# Nanobody candidates against a Verrucomicrobiota translational repressor

The target was the cytotoxic translational repressor of a toxin-antitoxin stability system from Verrucomicrobiota.

Target sequence, possibly a single domain: MKSVRIEATLRKKIRGKPLAQRRAIGRRIAEIQEAIGKPHLHRGLGLRKLRDEYFEVRLGLQERLVFENTSDALVFEFIGNHDEVKRFLRGR

Starting nanobody, numbered sequentially like the target: QVQLVESGGGLVQAGGSLRLSCAASGRASLLRGMGWFRQAPGKERESVAAIRLSDGSTHYADSVKGRFTISRDNSKNTVYLQMNSLKPEDTAVYYCAANYYGDYWDEDWVEYWGQGTQVTVSS

Here is the predicted structure of the unmutated complex.
């Protein structure tokens, strides 16, 4: 199982959220960590490859959680709606 | 959700030992970090020990290193705190804590707390 890293900007954003939202994000991160590299577990996650090694997964109806799948870690970098994710990727 | 239940607290003389247990129930299979905080009277709650459930990596506060050992039973979603060479300054309420992140272990990253178990170390 790859380690999880959370970029500093995203860490600050998560810490500012209500407890229920923090739990939902944490559960989703743990689900992704369990499933990465096991194609039979990808169904139902809503996992979508963006570009390069970037991926997104849905958090409810409007939010997406963006991570990079590197050789040694899953690096979680951003949370936002569809347009915000597109903007985030352009700055990369 | 997740419930955490501590046990094993009590009264012990200085130099003695206790083992605390914390069982996680409910939707606990996705937890990634578990550990112990403590709060002495008149003091802020502090981290004591933590374990990353994915690989068993541990972290300890300097004040307990070498005396306390955190361990886990993967099959039972349970962690233990073996407390040896107890000192009066170890007297506190000990709280089990858990999160989904594993590597991020401070009070702000704790997602579930137990009710606490009293440990009292007499001279």
């Amino acid at each position: 199982m790859k380690s999880v890293r959370i970029e500093a900007t995203l860490r600050k954003k998560i810490r500012g959220k209500p407890l229920a939202q923090r739990r939902a994000i944490g559960r989703r991160i743990a689900e992704i960590q369990e499933a990465i590299g096991k194609p039979h577990l990808h169904r139902g996650l809503g996992l979508r490859k963006l570009r390069d090694e970037y991926f997104e997964v849905r958090l409810g109806l409007q939010e997406r959680l963006v991570f990079e799948n590197t050789s040694d870690a899953l690096v979680f970098e951003f949370i936002g709606n569809h347009d915000e994710v597109k903007r985030f990727l352009r700055g990369r | 959700q997740v419930q955490l239940v501590e046990s094993g607290g009590g009264l012990v003389q200085a130099g003695g030992s206790l083992r605390l247990s914390c069982a996680a129930s409910g939707r606990a299979s996705l937890l990634r970090g578990m550990g112990w905080f403590r709060q002495a009277p008149g003091k802020e709650r502090e981290s004591v020990a933590a374990i990353r459930l994915s690989d068993g990596s541990t972290h300890y506060a300097d004040s307990v290193k070498g005396r306390f050992t955190i361990s886990r039973d993967n099959s039972k979603n349970t962690v233990y705190l073996q407390m040896n060479s107890l000192k009066p300054e170890d007297t506190a309420v000990y709280y089990c804590a858990a999160n989904y992140y594993g590597d991020y272990w401070d009070e702000d990253w704790v997602e579930y707390w137990g009710q606490g178990t009293q440990v009292t170390v007499s001279s």

All structures and binding effects here were predicted by computation, and none were measured.

## Candidate 1

The nanobody received p.Gly33Ile in CDR1 and p.Tyr104Asp in CDR3. Gly33 had no stable target contact, while Tyr104 lay against target Ile6 and Arg11 and hydrogen-bonded to the Ile6 backbone.

The pair was predicted to be very harmful, and the starting design remained the parent sequence. No reliable binding pose emerged. Aspartate probably could not replace the ring's packing, and isoleucine may have crowded CDR1.

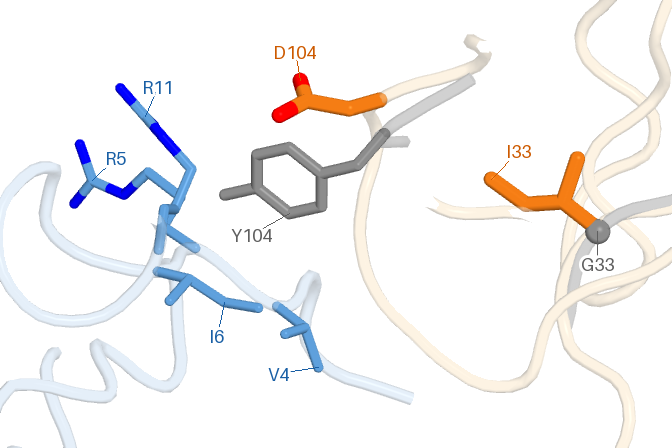
Changes p.Tyr104Asp and p.Gly33Ile are overlaid on the parent pose near target Val4, Arg5, Ile6 and Arg11, with old side chains gray, new ones orange and target residues blue. Each close-up shows one of several predicted models, with close polar atoms joined by dashes; the discussion ignores those that don't recur across predictions.

## Candidate 2

This candidate combined p.Asp108Ala and p.Tyr112Phe in CDR3. Asp108 had formed a salt bridge with target Arg15 and, through its backbone, a hydrogen bond with target Arg22. Tyr112 had rested on target Arg23.

Predicted to be strongly harmful, the changes were dropped. The binding mode became uncertain, perhaps because alanine lacked the charge to pair with Arg15 or because the tyrosine hydroxyl mattered.

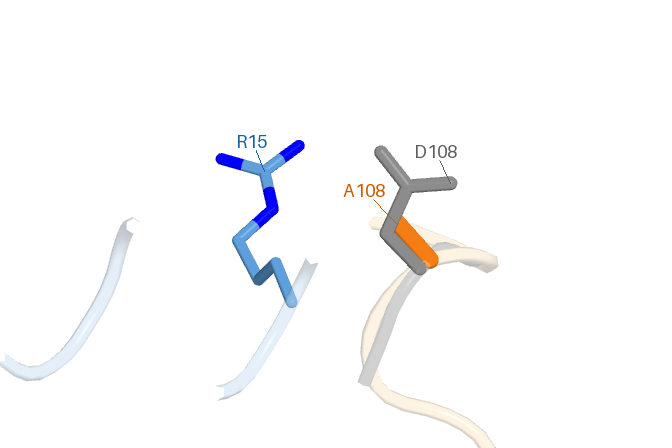
Change p.Asp108Ala is overlaid on the parent pose beside target Arg15.

## Candidate 3

The changes were p.Arg32Met in CDR1 and p.Glu111Trp in CDR3. Arg32 had touched target Met1, hydrogen-bonded to Gln33 and the Ala30 backbone, and paired with Glu34. Glu111 had packed and hydrogen-bonded against target Arg23.

The prediction was severe harm, so the parent sequence stayed. No placement was trustworthy. Methionine could not form the salt bridge, and tryptophan may have been too bulky.

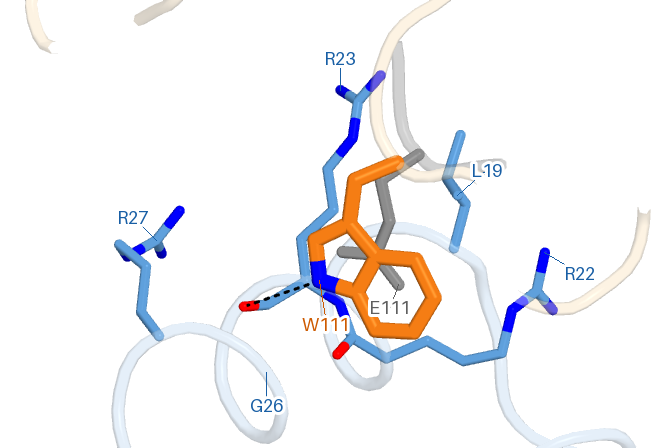
Change p.Glu111Trp is shown with target Leu19, Arg22, Arg23, Gly26 and Arg27.

## Candidate 4

CDR3 took p.Tyr100Met and p.Asp103Glu. Tyr100 had covered target Arg23, Gly26 and Arg27, whereas Asp103 had only grazed target Val4.

Together they were predicted to be very harmful and were discarded. The complex was unresolved. Flexible methionine may have covered that helix face less well than tyrosine, though the longer acid could also have contributed.

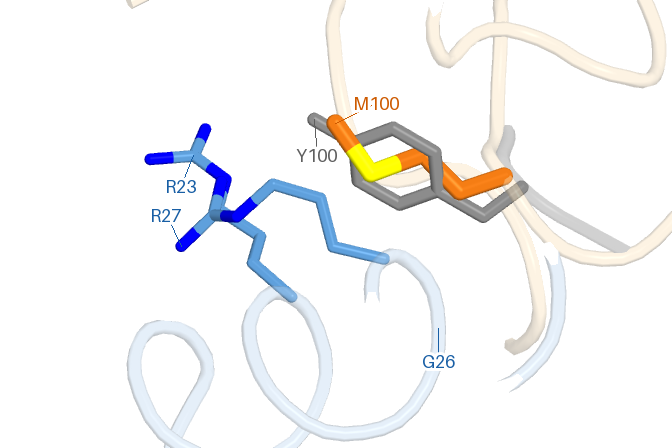
Change p.Tyr100Met is overlaid on the parent pose by target Arg23, Gly26 and Arg27.

## Candidate 5

Here p.Tyr104Lys accompanied p.Glu111Pro. Tyr104 had contacted target Ile6 and Arg11, and Glu111 had shared backbone hydrogen bonds with target Arg23.

This candidate was set aside as strongly harmful to predicted binding. It had no dependable pose. Lysine may have been repelled by Arg11, while proline, which restricts the backbone and lacks an amide hydrogen, may have distorted the loop.

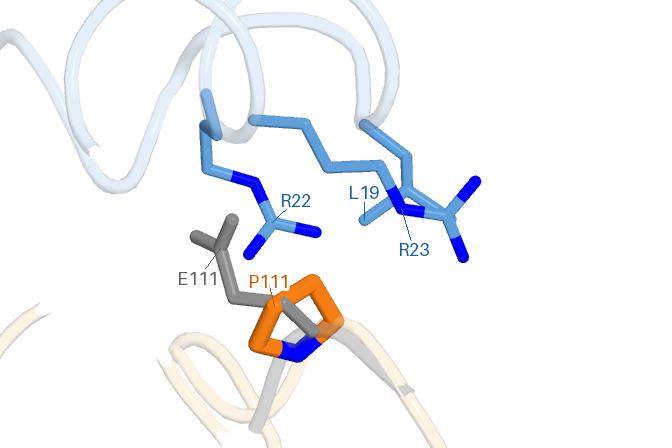
Change p.Glu111Pro is overlaid on the parent pose near target Leu19, Arg22 and Arg23.

## Candidate 6

The next pair was p.Leu30Ile in CDR1 and p.Tyr101Lys in CDR3. Leu30 had leaned on target Arg27, Ala30 and Glu31. Tyr101 had sat against target Ile6, Gly26 and Ile29, hydrogen-bonding to the backbones of Arg22 and Gly26.

The effect was predicted to be highly harmful, and neither change was kept. No clear pose remained. Charged lysine probably suited the nonpolar patch poorly, and isoleucine's branching may also have mattered.

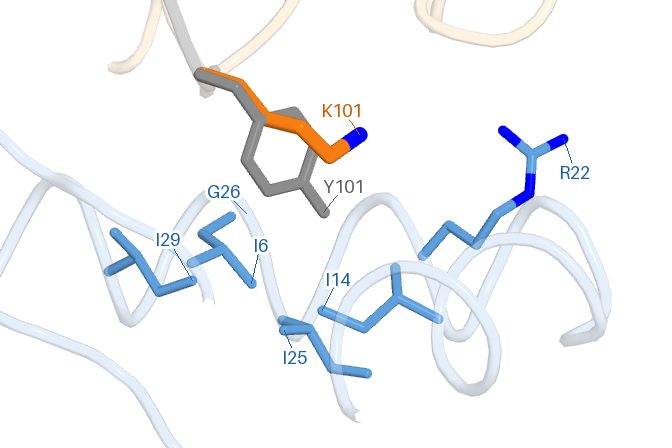
Change p.Tyr101Lys is overlaid on the parent pose among target Ile6, Ile25, Gly26 and Ile29.

## Candidate 7

Changes p.Tyr100Phe and p.Asp108Glu were made together. Tyr100 had packed along target Arg23, Gly26 and Arg27, and Asp108 had paired with target Arg15.

Although chemically conservative, they were predicted to be very harmful, leaving the parent sequence in place. Without a credible pose, the cause was unclear, but a ring and a negative charge alone were apparently insufficient.

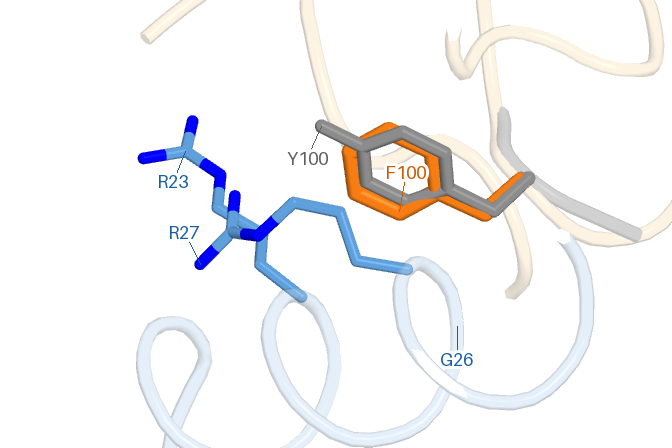
Change p.Tyr100Phe is overlaid on the parent pose against target Arg23, Gly26 and Arg27.

## Candidate 8

CDR1 received p.Leu30Met and p.Arg32Met. Both original residues had touched target Ala30, with Leu30 also reaching Arg27 and Glu31, and Arg32 bonding to Gln33 and Glu34.

Severe harm was predicted, and the pair was abandoned. The nanobody could not be placed with confidence. Losing the positive charge opposite Glu34 was again a plausible cause, inseparable from the change at position 30.

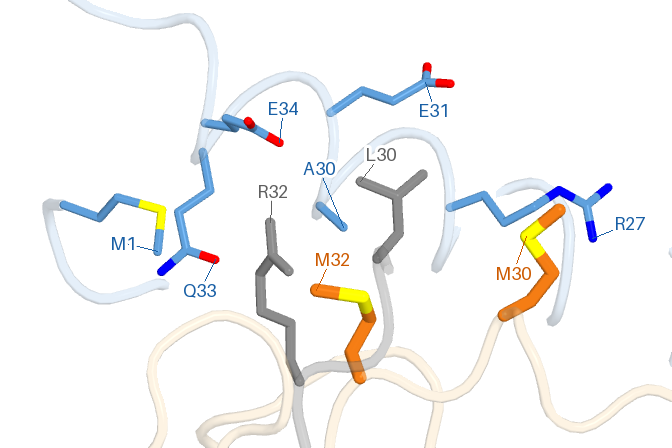
Changes p.Arg32Met and p.Leu30Met are shown with target Arg27, Ala30, Glu31, Gln33 and Glu34.

## Candidate 9

This candidate carried p.Tyr100Met and p.Trp109Leu. Tyr100 had lain over the target helix around Gly26, and Trp109 had spanned target Ile6, Arg11, Ile14 and Arg15.

The combination was predicted to be strongly harmful and went no further. Its pose was uncertain. Leucine probably covered less of the isoleucines and arginine stems than tryptophan had, and a second aromatic ring was lost alongside it.

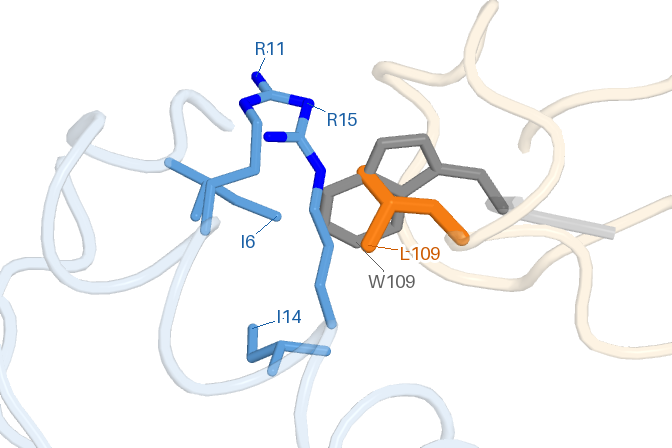
Change p.Trp109Leu is shown with target Ile6, Arg11, Ile14 and Arg15.

## Candidate 10

Change p.Arg32Lys was paired with p.Tyr112Phe. Arg32 had engaged target Met1, Ala30, Gln33 and Glu34, and Tyr112 had touched target Arg23.

The parent sequence was retained, as the pair was predicted to be very harmful. No convincing complex formed. Both the positive charge and the ring survived, so the earlier contacts did not readily explain the result.

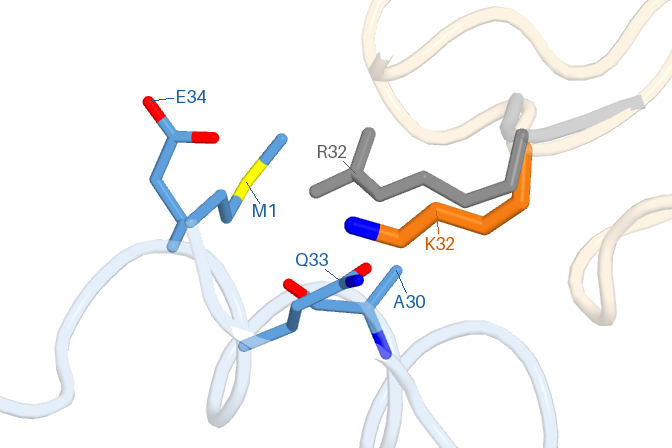
Change p.Arg32Lys is overlaid on the parent pose near target Met1, Ala30, Gln33 and Glu34.

## Candidate 11

CDR3 received p.Asp103Arg and p.Glu111Pro. Asp103 had brushed target Val4, and Glu111 had hydrogen-bonded with target Arg23.

These changes were predicted to be highly harmful and were not adopted. The pose was unreliable. Proline may again have disturbed the backbone, and added positive charge may have disfavored this arginine-rich target.

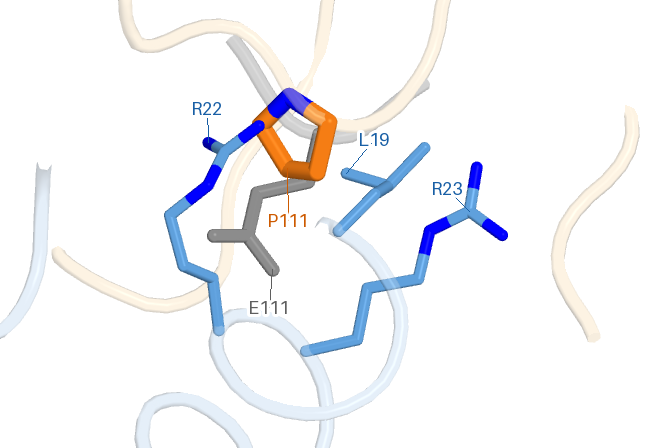
Change p.Glu111Pro is overlaid on the parent pose beside target Leu19, Arg22 and Arg23.

## Candidate 12

Here p.Arg32Lys was combined with p.Gly102Glu in CDR3. Arg32 had contacted target Met1, Ala30, Gln33 and Glu34, while Gly102 had made no lasting target contact.

The pair was predicted to be very helpful and became the parent sequence. Lys32 kept the Ala30 packing and Glu34 salt bridge but gave up arginine's other contacts. Glu102 now hydrogen-bonded to target Gln33, while binder Tyr101 lost its bonds to the target backbone.

Glutamate may have taken over at Gln33 while stiffening the loop, though neither change was tested alone. Lys32, also present in candidate 10, was evidently acceptable in this setting.

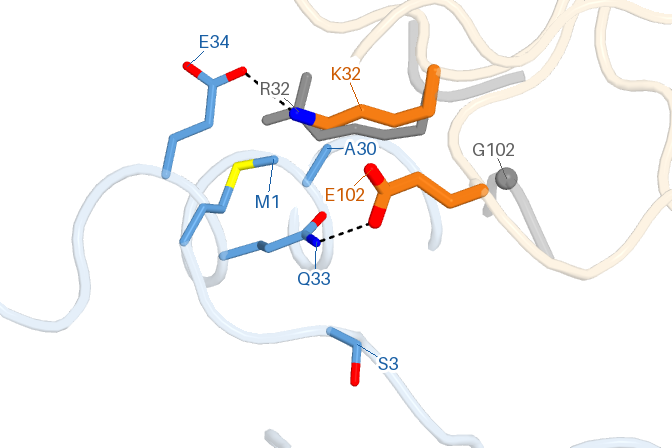
Changes p.Arg32Lys and p.Gly102Glu are shown with target Met1, Ser3, Ala30, Gln33 and Glu34.

## Candidate 13

The new parent sequence received p.Tyr101Trp and p.Tyr112Phe. Tyr101 had nestled against target Ile6, Gly26 and Ile29, and Tyr112 against target Arg23.

A strongly harmful effect was predicted, and both were dropped. No firm pose was found. Tryptophan may have overfilled the site. Phe112 had now appeared in three unfavorable candidates, which cast suspicion on it without isolating it.

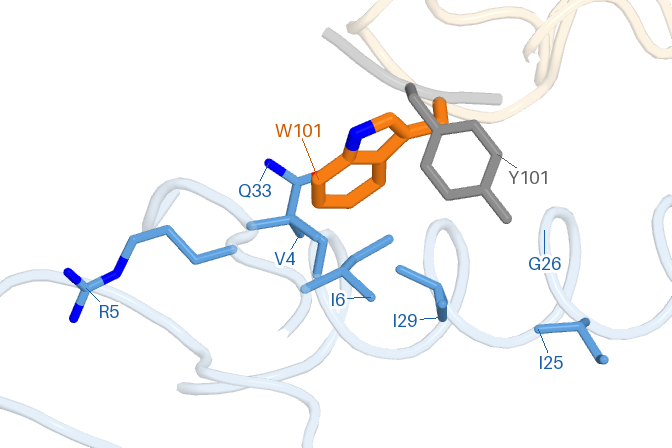
Change p.Tyr101Trp is overlaid on the parent pose near target Ile6, Ile25, Gly26 and Ile29.

## Candidate 14

Neighboring CDR3 changes p.Val110Ile and p.Glu111Tyr came next. Val110 had skimmed target Leu19 and Arg22. Glu111 had packed against target Arg22 and Arg23 and hydrogen-bonded with the latter.

Predicted to be helpful, this candidate became the parent sequence. Ile110 made no persistent target contact. Tyr111 extended the packing to target Leu19 and kept its own backbone bond to Arg23, though glutamate's bond to the Arg23 backbone disappeared. Framework Gln1 gained a hydrogen bond to target Arg27.

The ring probably suited the leucine and arginine stems, but Ile110 could have contributed by shaping the loop.

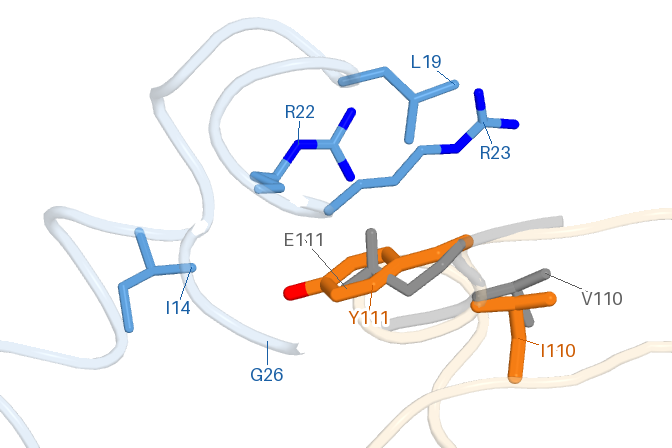
Changes p.Glu111Tyr and p.Val110Ile are shown with target Ile14, Leu19, Arg22, Arg23 and Gly26.

## Candidate 15

This candidate introduced p.Glu102Asp and p.Tyr111Gln. Glu102 had hydrogen-bonded to target Gln33, and Tyr111 had covered target Leu19, Arg22 and Arg23.

The changes were predicted to be very harmful and were not carried forward. The binding mode was indeterminate. Aspartate may have fallen short of Gln33, and glutamine offered less packing surface than tyrosine.

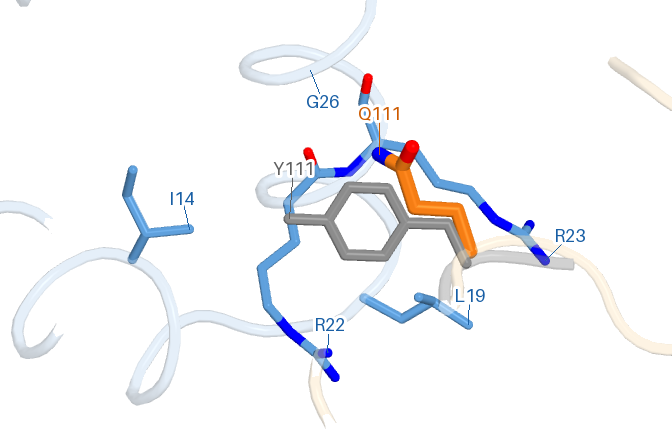
Change p.Tyr111Gln is overlaid on the parent pose near target Leu19, Arg22 and Arg23.

## Candidate 16

Changes p.Lys32Met and p.Tyr112Gln were combined. Lys32 had touched target Ala30 and paired with Glu34, and Tyr112 had rested on target Arg23.

The result was predicted to be severely harmful, so the parent sequence stood. No pose was credible. The lost salt bridge, the lost ring or both could have been responsible.

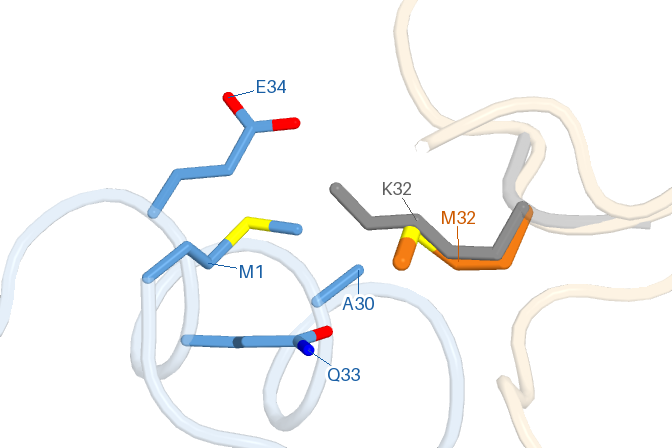
Change p.Lys32Met is overlaid on the parent pose by target Met1, Ala30, Gln33 and Glu34.

## What the predictions favored

Candidate 14 was best overall, carrying p.Arg32Lys, p.Gly102Glu, p.Val110Ile and p.Glu111Tyr. It was predicted to be a large improvement on the start, with a confidently modelled interface.

Final sequence: QVQLVESGGGLVQAGGSLRLSCAASGRASLLKGMGWFRQAPGKERESVAAIRLSDGSTHYADSVKGRFTISRDNSKNTVYLQMNSLKPEDTAVYYCAANYYEDYWDEDWIYYWGQGTQVTVSS

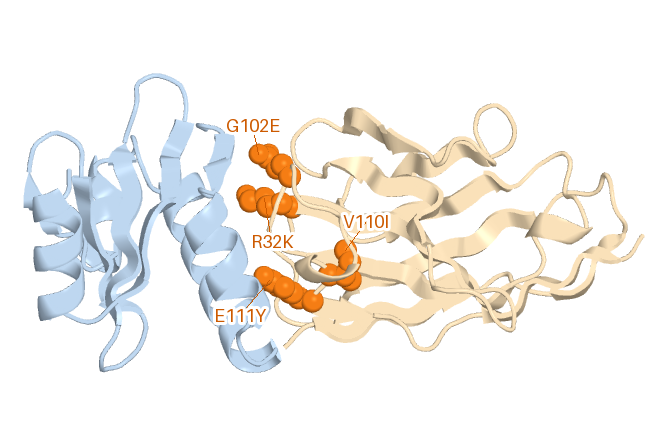
The whole final complex is shown with the target pale blue, the binder pale orange and side chains differing from the start as orange spheres.

The predictions favored an aromatic CDR3 spread over the target's nonpolar residues and arginine stems. Binder Tyr101, Tyr104 and Trp109 gathered around target Ile6, with Trp109 also covering Arg11, Ile14 and Arg15. Binder Tyr100, Tyr111 and Tyr112 surrounded target Arg23, with Tyr111 reaching Leu19.

Beyond these rings, the favored binder had lysine at 32 opposite target Glu34, glutamate at 102 reaching target Gln33, and leucine at 30 against target Ala30 and Glu31. Binder Asp108 retained its packing on target Arg15 and its backbone bond to Arg22, though no longer its salt bridge.

Because changes always came in pairs, the warnings for single positions remained inferences. The predictions disfavored methionine at binder position 32, proline at 111, and replacing Asp108 or the interface aromatics, even with close relatives.